Student: Here is the target, a DUF1874 domain-containing protein from Vibrio: MLEHIMAVFLLNSPVLTTFGRYHYTGPLTVPEVKNKLNHGFVSAIGHESAAKFLTQLTGISIPYQRIAIEMAIGDEAVVFDLKTRLPQEDMMSLRLENVSFQFGLLVREDDGE

And here is the starting design, a 71-residue minibinder: GKRLMRAYVIVPDGDNYRIIRNVLDLDTNIIEVSKVDKIFKTKEDAKAFALENFGYVADDPGDPYAWREDQ

The two are predicted to dock like this:
């Protein structure tokens, strides 16, 4: 059995489209998020406003990309769980102090069969 | 007991559409991702089915408000 090198993803919702089992934990602190992302990650943040907010928050350059991802067993994702609806048409509102969010950690598990 | 959260999202499946179900068990923190066993010719048909059967659905996986807790 070939050893898989773990990949790290960044998502703005834990709503997944690849079948399987995932373990979802948290919350992560911002330092913990930075530690997870510092060694390379694939951004699947599909909204420019969210990507800009996350870049400001973490100091890590986070592109927005509308991509489908596939997580192999053992891959991880940092999940940006936004609790406040951001205006999609007004990028200037990203600087509001009232943004409510949490970060989660998602780990792809084996399928349990 | 029954601490579940659910999210549903419509995705393309070839020339058709499919609804993907995510179920989070808040006691185990496991998300199971599966498909609703039905294919839809249009996105509108998938939305109508989801609203009738689940009460809500996200238009894409990036919707941060797609998750709902079971009553």
């Amino acid at each position: 059995m070939l050893e898989h090198i773990m990949a790290v993803f960044l998502l703005n919702s834990p709503v997944l489209t690849t079948f399987g089992r995932y373990h979802y934990t948290g919350p992560l602190t911002v330092p913990e998020v930075k530690n997870k992302l510092n060694h390379g990650f694939v951004s699947a943040i599909g909204h420019e406003s969210a990507a800009k907010f996350l870049t400001q928050l973490t100091g890590i350059s986070i592109p927005y990309q509308r991509i489908a991802i596939e997580m192999a067993i053992g891959d991880e994702a940092v999940v940006f769980d936004l609790k406040t609806r951001l205006p999609q048409e007004d990028m200037m509102s990203l600087r509001l102090e009232n943004v409510s969010f949490q970060f989660g950690l998602l780990v792809r598990e084996d399928d349990g069969e | 007991g029954k601490r579940l959260m659910r999210a549903y999202v419509i995705v393309p499946d070839g020339d058709n559409y499919r609804i993907i179900r995510n179920v989070l068990d808040l006691d185990t923190n496991i998300i199971e991702v599966s498909k609703v066993d039905k294919i839809f010719k249009t996105k509108e048909d998938a939305k109508a089915f989801a609203l009738e059967n689940f009460g809500y659905v996200a238009d894409d996986p990036g919707d941060p408000y797609a998750w709902r807790e079971d009553q």

How does it sit?

Tutor: The binder's third strand pairs with a target strand, with Asn29, Ile31 and Val33 making backbone hydrogen bonds to target Tyr24, Tyr22 and Gly20. Its first two strands cover the target loop from Val15 to Phe19, while a binder loop near the C-terminus reaches target Asn12 and Arg85. All structures and binding effects here are computed predictions, not experimental measurements.

Student: What would you anticipate from the swap N22I in the binder?

Tutor: A large decline in predicted binding. Binder Asn22, on the second strand, rests against target Val15 and Leu16 and hydrogen-bonds to the Leu16 backbone. Isoleucine's side chain cannot make that bond, and the design finds no reliable placement.

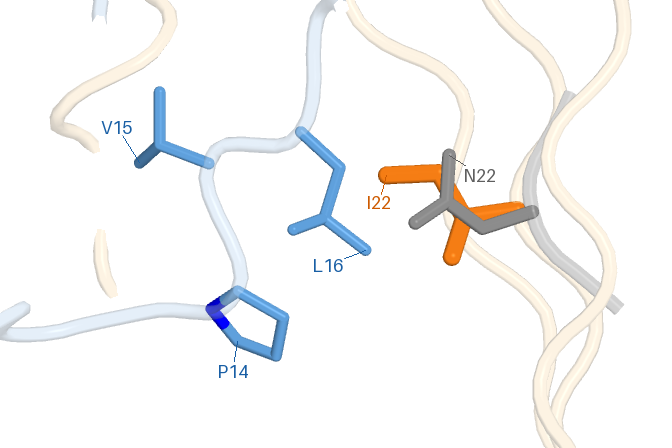
The N22I swap beside target Pro14, Val15 and Leu16, with the old side chain gray, the new one orange and target residues blue. The close-ups each come from a single predicted structure, whose polar contacts are dashed; only those that persist from model to model count as bonds in the text.

Student: Tell me if N22K compromises binding.

Tutor: Yes, severely, in the prediction. Again no dependable complex emerges. Lysine can donate hydrogen bonds, but it is long and charged, so it probably cannot replace a short, neutral amide against the target backbone.

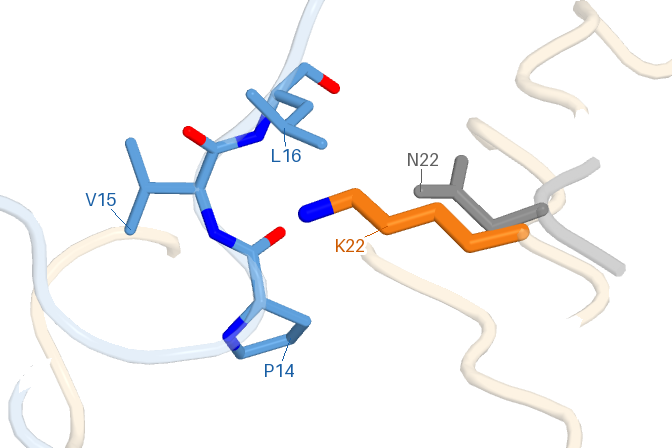
N22K beside target Pro14, Val15 and Leu16.

Student: Do I31V, V33I and P64K together bring about stronger binding than the running best?

Tutor: No, predicted binding weakens greatly. Binder Ile31 lies against target Tyr24, Val33 nestles among target Leu16, Thr18, Phe19 and Tyr22, and Pro64 only grazes target Leu82 and Arg85. The new arrangement is too uncertain to read, and this design cannot divide the blame.

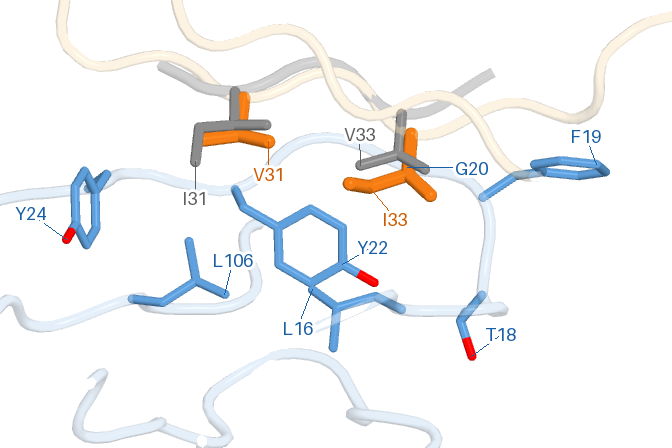
V33I and I31V near target Leu16, Phe19, Tyr22 and Tyr24.

Student: Rank S34T against the running best: which binds more strongly?

Tutor: Neither; their predictions look equivalent. Serine and threonine at this third-strand position both just brush target Phe19, so the extra methyl seems to have little to do.

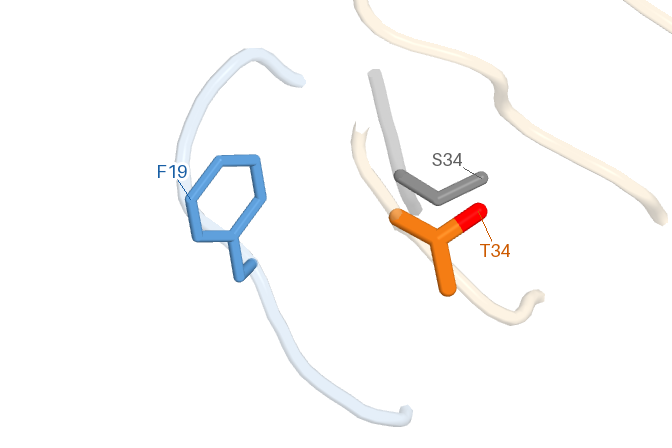
S34T beside target Phe19.

Student: Is it true that a design with I30M, V33I and D63S binds more poorly?

Tutor: Yes, it is predicted to. Binder Ile30 leans on target His23, Val33 sits in its cluster, and Asp63 skims target Ser13 and Arg85. With all three changed, the binder has no trustworthy position, and no swap can be singled out.

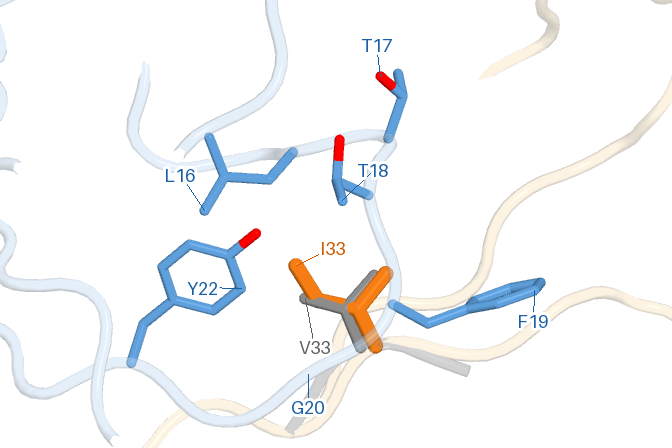
V33I among target Leu16, Thr18, Phe19 and Tyr22.

Student: Does N22M strengthen or weaken the complex?

Tutor: It weakens the modelled complex. Methionine still touches target Val15 but loses Leu16 and the hydrogen bond. Binder Ala7 and Trp67 also let go of target Val15, and binder Val11 of target Thr17. Taken with isoleucine and lysine, this suggests asparagine's size and bonding help seat the whole target loop.

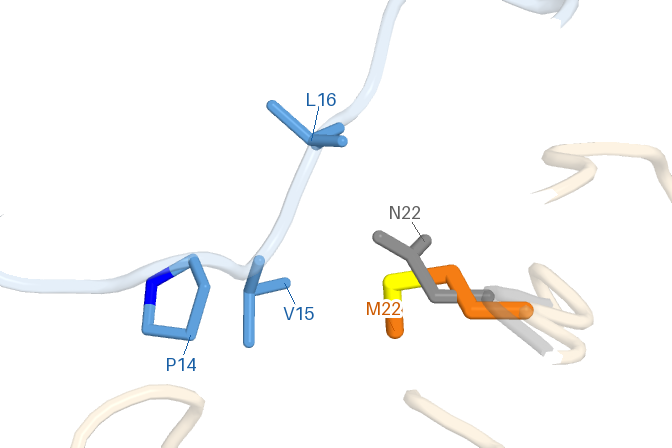
N22M beside target Pro14, Val15 and Leu16.

Student: What would you expect from E32N?

Tutor: Essentially no change in predicted binding. Binder Glu32 forms a salt bridge with target Arg21, whereas asparagine hardly reaches Arg21 or Gly20. The bridge apparently adds little, as is common for charge pairs that compete with water.

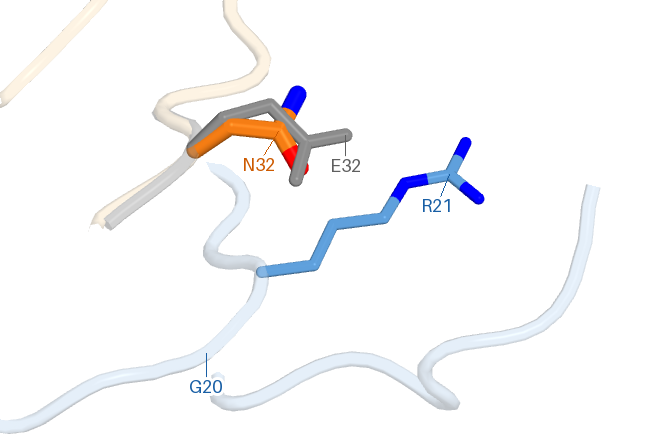
E32N beside target Gly20 and Arg21.

Student: Tell me whether I20K compromises binding.

Tutor: Yes, predicted binding suffers. Binder Ile20, on the second strand, presses on target Phe19. Lysine keeps that contact and adds contact with target Thr17, including a hydrogen bond to its backbone. These contacts don't explain the decline; perhaps a charge is costly beside the aromatic ring.

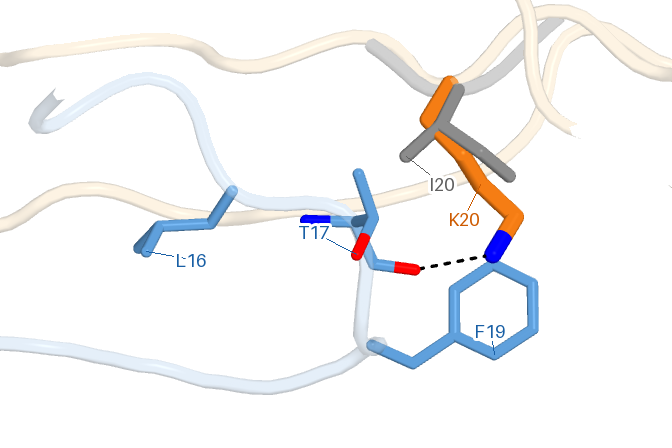
I20K beside target Leu16, Thr17 and Phe19.

Student: Does V33I alone give stronger binding than the running best?

Tutor: No, computed binding weakens, and the placement becomes unreliable. Valine fits among target Leu16, Thr18, Phe19 and Tyr22 while its backbone pairs with Gly20. One extra carbon probably overfills that space, which may also have contributed to the earlier designs containing this swap.

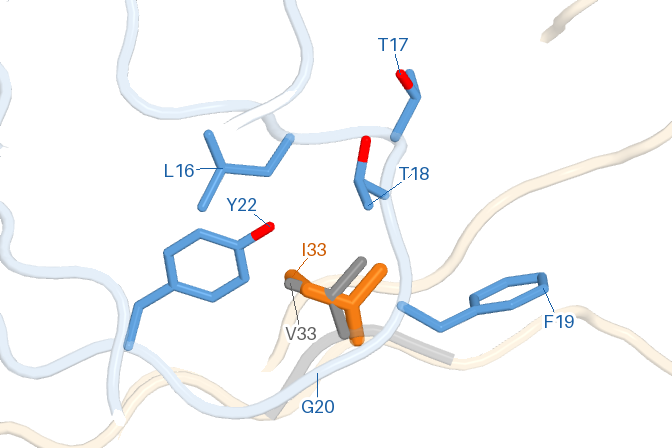
V33I alone among target Leu16, Thr18, Phe19 and Tyr22.

Student: Which ranks higher, K35L or the running best?

Tutor: Neither; they are predicted to bind alike. At this third-strand position, leucine rests on target Phe19 as lysine does, suggesting that either carbon chain serves. Binder Val11 loses touch with target Thr17 at no evident cost.

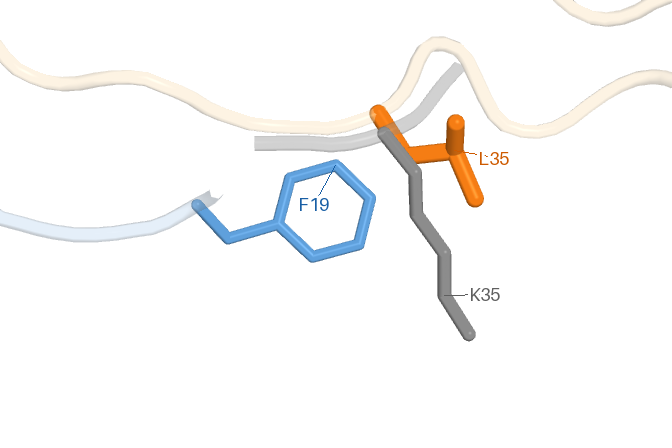
K35L beside target Phe19.

Student: A colleague thinks D63N binds more poorly. Is that so?

Tutor: No, predicted binding is comparable. Binder Asp63 has only glancing contact with target Ser13 and Arg85. With asparagine, the backbone here hydrogen-bonds to Ser13, but neither that bond nor the lost charge appears to matter much.

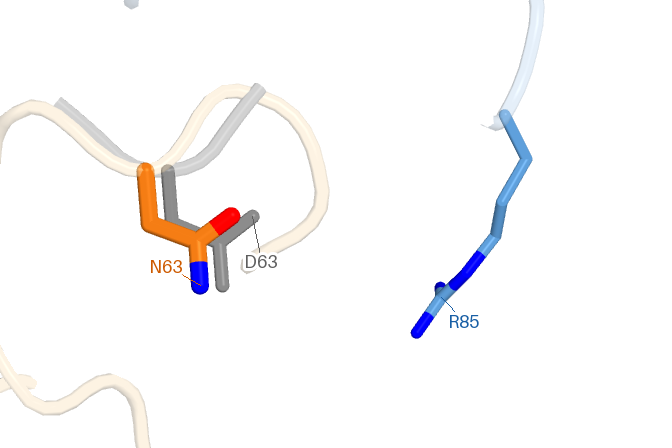
D63N near target Arg85.

Student: Does G62F strengthen or weaken the complex?

Tutor: It strengthens the predicted complex, and this design becomes the running best. Binder Gly62 offers only a backbone hydrogen bond to target Asn12. Phenylalanine keeps it, adds another to target His47, and lays its ring against target Ala44, Gly46, Arg66 and Ile67. Binder Tyr65 also gains contact with target Leu82 and a bond to the Leu86 backbone, although binder Val11 leaves target Thr17. The ring likely fills a hollow that glycine leaves empty.

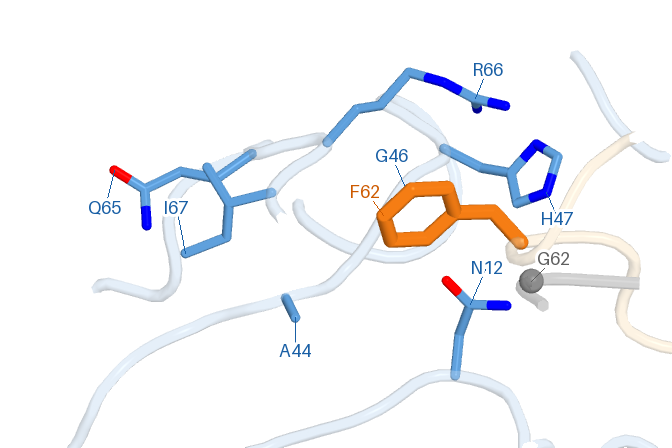
G62F among target Asn12, Ala44, Gly46, His47, Arg66 and Ile67.

Student: With Phe62 carried forward, what do you anticipate from N29H?

Tutor: Virtually the same predicted binding. Binder position 29 pairs with target Tyr24 backbone to backbone, which histidine does just as asparagine does.

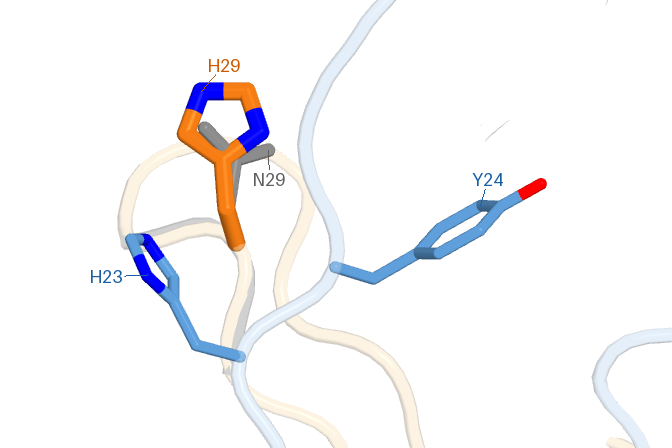
N29H beside target His23 and Tyr24.

Student: Tell me if P61Q compromises binding.

Tutor: It doesn't; predicted binding strengthens, and Gln61 joins Phe62 in the running best. With Phe62 present, binder Pro61 merely grazes target Val15. Glutamine lies against target Thr17 and hydrogen-bonds to it. Binder Val11 regains Thr17, and binder Pro64 settles on target Leu82. A longer, polar side chain seems to suit the threonine, though removing proline may also relax the loop.

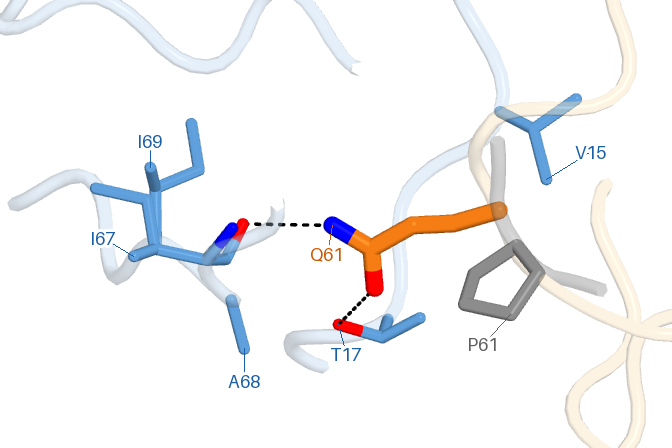
P61Q near target Val15, Thr17, Ile67 and Ala68.

Student: Do F62Q, P64Y and W67F together bring about stronger binding?

Tutor: No, modelled binding weakens. Binder Gln62 adds hydrogen bonds to the backbone of target Gly46 and Ile67, but of the ring's packing partners only Arg66 remains. Binder Tyr64 adds target Asn12 and His47 to proline's Leu82 and Met91. Binder Phe67 holds target Pro14 but drops Val15. Elsewhere, small packing gains accompany the loss of bonds from binder Asp63 to target Ser13 and binder Tyr65 to target Thr84. Lost aromatic packing may outweigh the additions, but the swaps aren't separated.

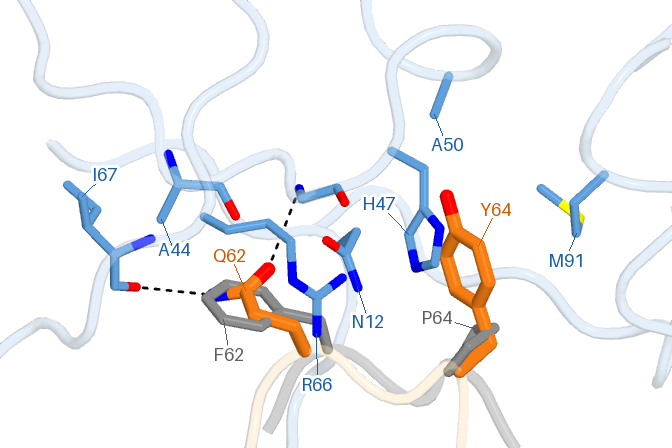
F62Q and P64Y near target Asn12, Gly46, His47, Arg66, Ile67 and Met91.

Student: Rank R21E in the binder against the running best.

Tutor: They look equivalent in the prediction. Neither arginine nor glutamate at this second-strand position keeps any lasting contact with the target, which probably explains why reversing the charge is tolerated.

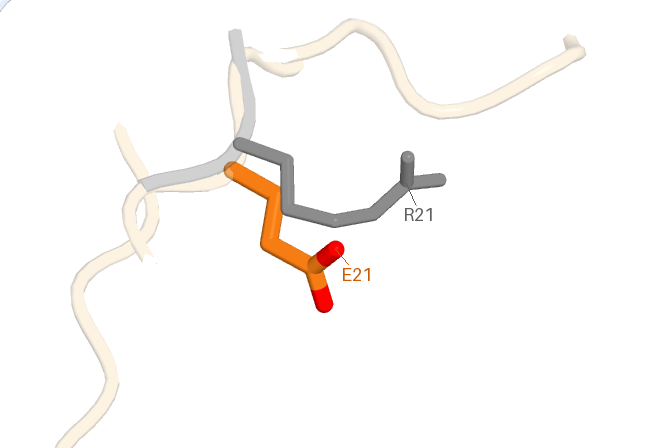
R21E in the binder, with no target residue close enough to be drawn.

Student: Is it true that combining I31E, D63T and W67I gives poorer binding?

Tutor: Yes, far poorer predicted binding. Binder Glu31 keeps the strand pairing but shifts its packing from target Tyr24 to Tyr22. Binder Thr63 loses the bond to target Ser13, and Ile67 keeps target Pro14 without Val15. Binder Phe62 also loses target Asn12 and Ala44, and Glu32 its salt bridge, despite new contacts from binder Ala7 and Leu24. A charge among aromatic rings and a smaller side chain at 67 are plausible causes, though neither is isolated.

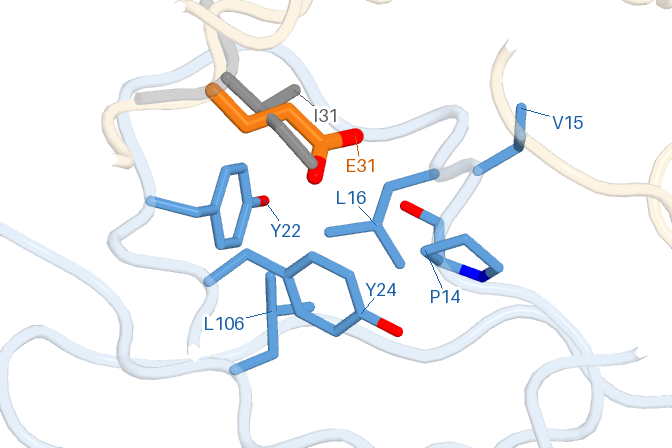
I31E near target Leu16, Tyr22, Tyr24 and Leu106.

Student: Do E32D, S34Y and Y65W strengthen or weaken the complex?

Tutor: Neither, by prediction. Binder Asp32 retains the salt bridge to target Arg21, and Tyr34 scarcely meets target Phe19. Binder Trp65, like tyrosine, lies on target Leu82, Thr84, Arg85 and Met91 and bonds to the Thr84 backbone, but trades a bond to Leu86 for packing. That patch seems to accept either ring.

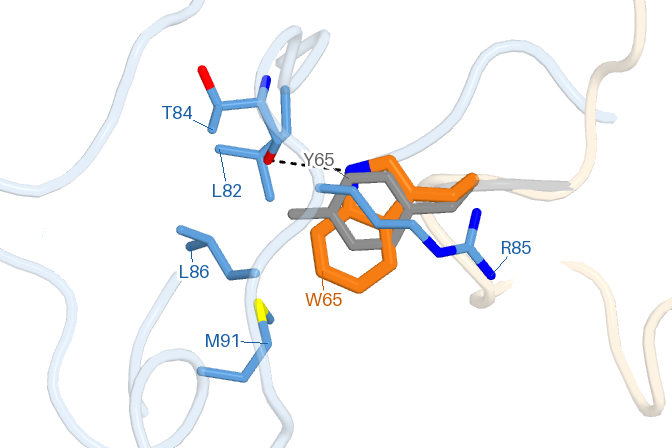
Y65W among target Leu82, Thr84, Arg85, Leu86 and Met91.

Student: What would you anticipate from E32K, K35P and F54L together?

Tutor: An improvement in predicted binding, so all three enter the running best. Binder Lys32 gives up the salt bridge to target Arg21 and only brushes Gly20. Binder Pro35 rests on target Phe19 as lysine does, and position 54, in the binder's helix, has no persistent target contact with either residue. The contacts don't account for the gain, and no single swap can take credit.

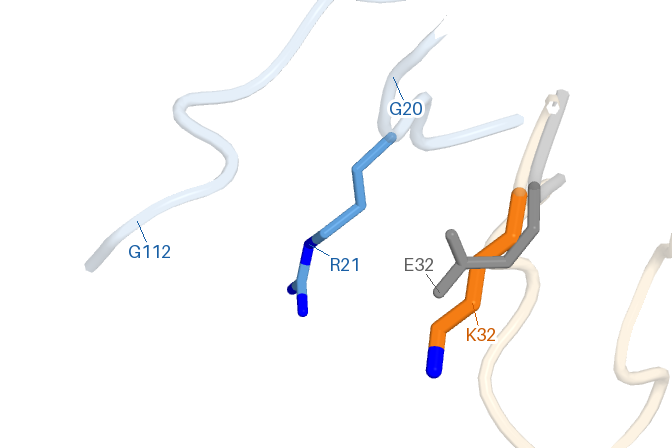
E32K near target Gly20 and Arg21.

Student: Which design comes out best overall?

Tutor: That one, carrying E32K, K35P, F54L, P61Q and G62F. It is predicted to bind far better than the start, with a confidently modelled interface. Its sequence is: GKRLMRAYVIVPDGDNYRIIRNVLDLDTNIIKVSPVDKIFKTKEDAKAFALENLGYVADDQFDPYAWREDQ

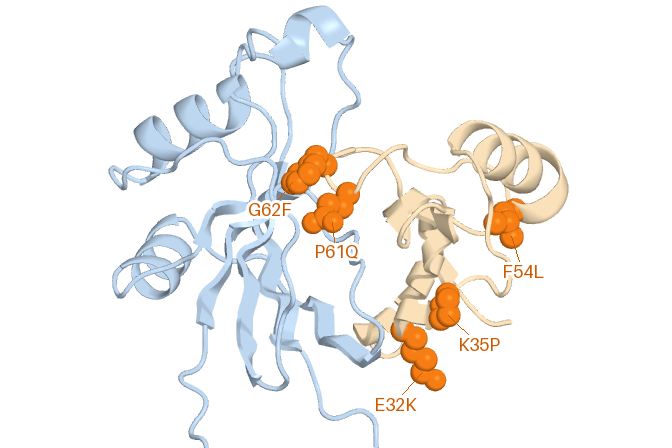
The whole final complex, with the target pale blue, the binder pale orange and side chains that differ from the start as orange spheres.

Student: So what does this target want from a binder?

Tutor: The predictions favor a strand paired with target Gly20, Tyr22 and Tyr24, with valine at binder position 33 and, less certainly, isoleucine at 31. They favor asparagine at binder 22 for the target Leu16 backbone, and isoleucine at 20 against target Phe19. In the binder's loop, they favor glutamine at 61 beside target Thr17 and phenylalanine at 62 against target Gly46, Arg66 and Ile67. An aromatic ring suits binder 65 on the target patch from Leu82 to Arg85, and tryptophan at 67 covers target Pro14 and Val15, though neither position is tested alone.

Binder positions 21, 29, 32, 34 and 35 appear tolerant, and the salt bridge to target Arg21 looks dispensable. The predictions argue against replacing binder Asn22, enlarging Val33 or putting lysine at 20, and against assuming that an added hydrogen bond improves a design.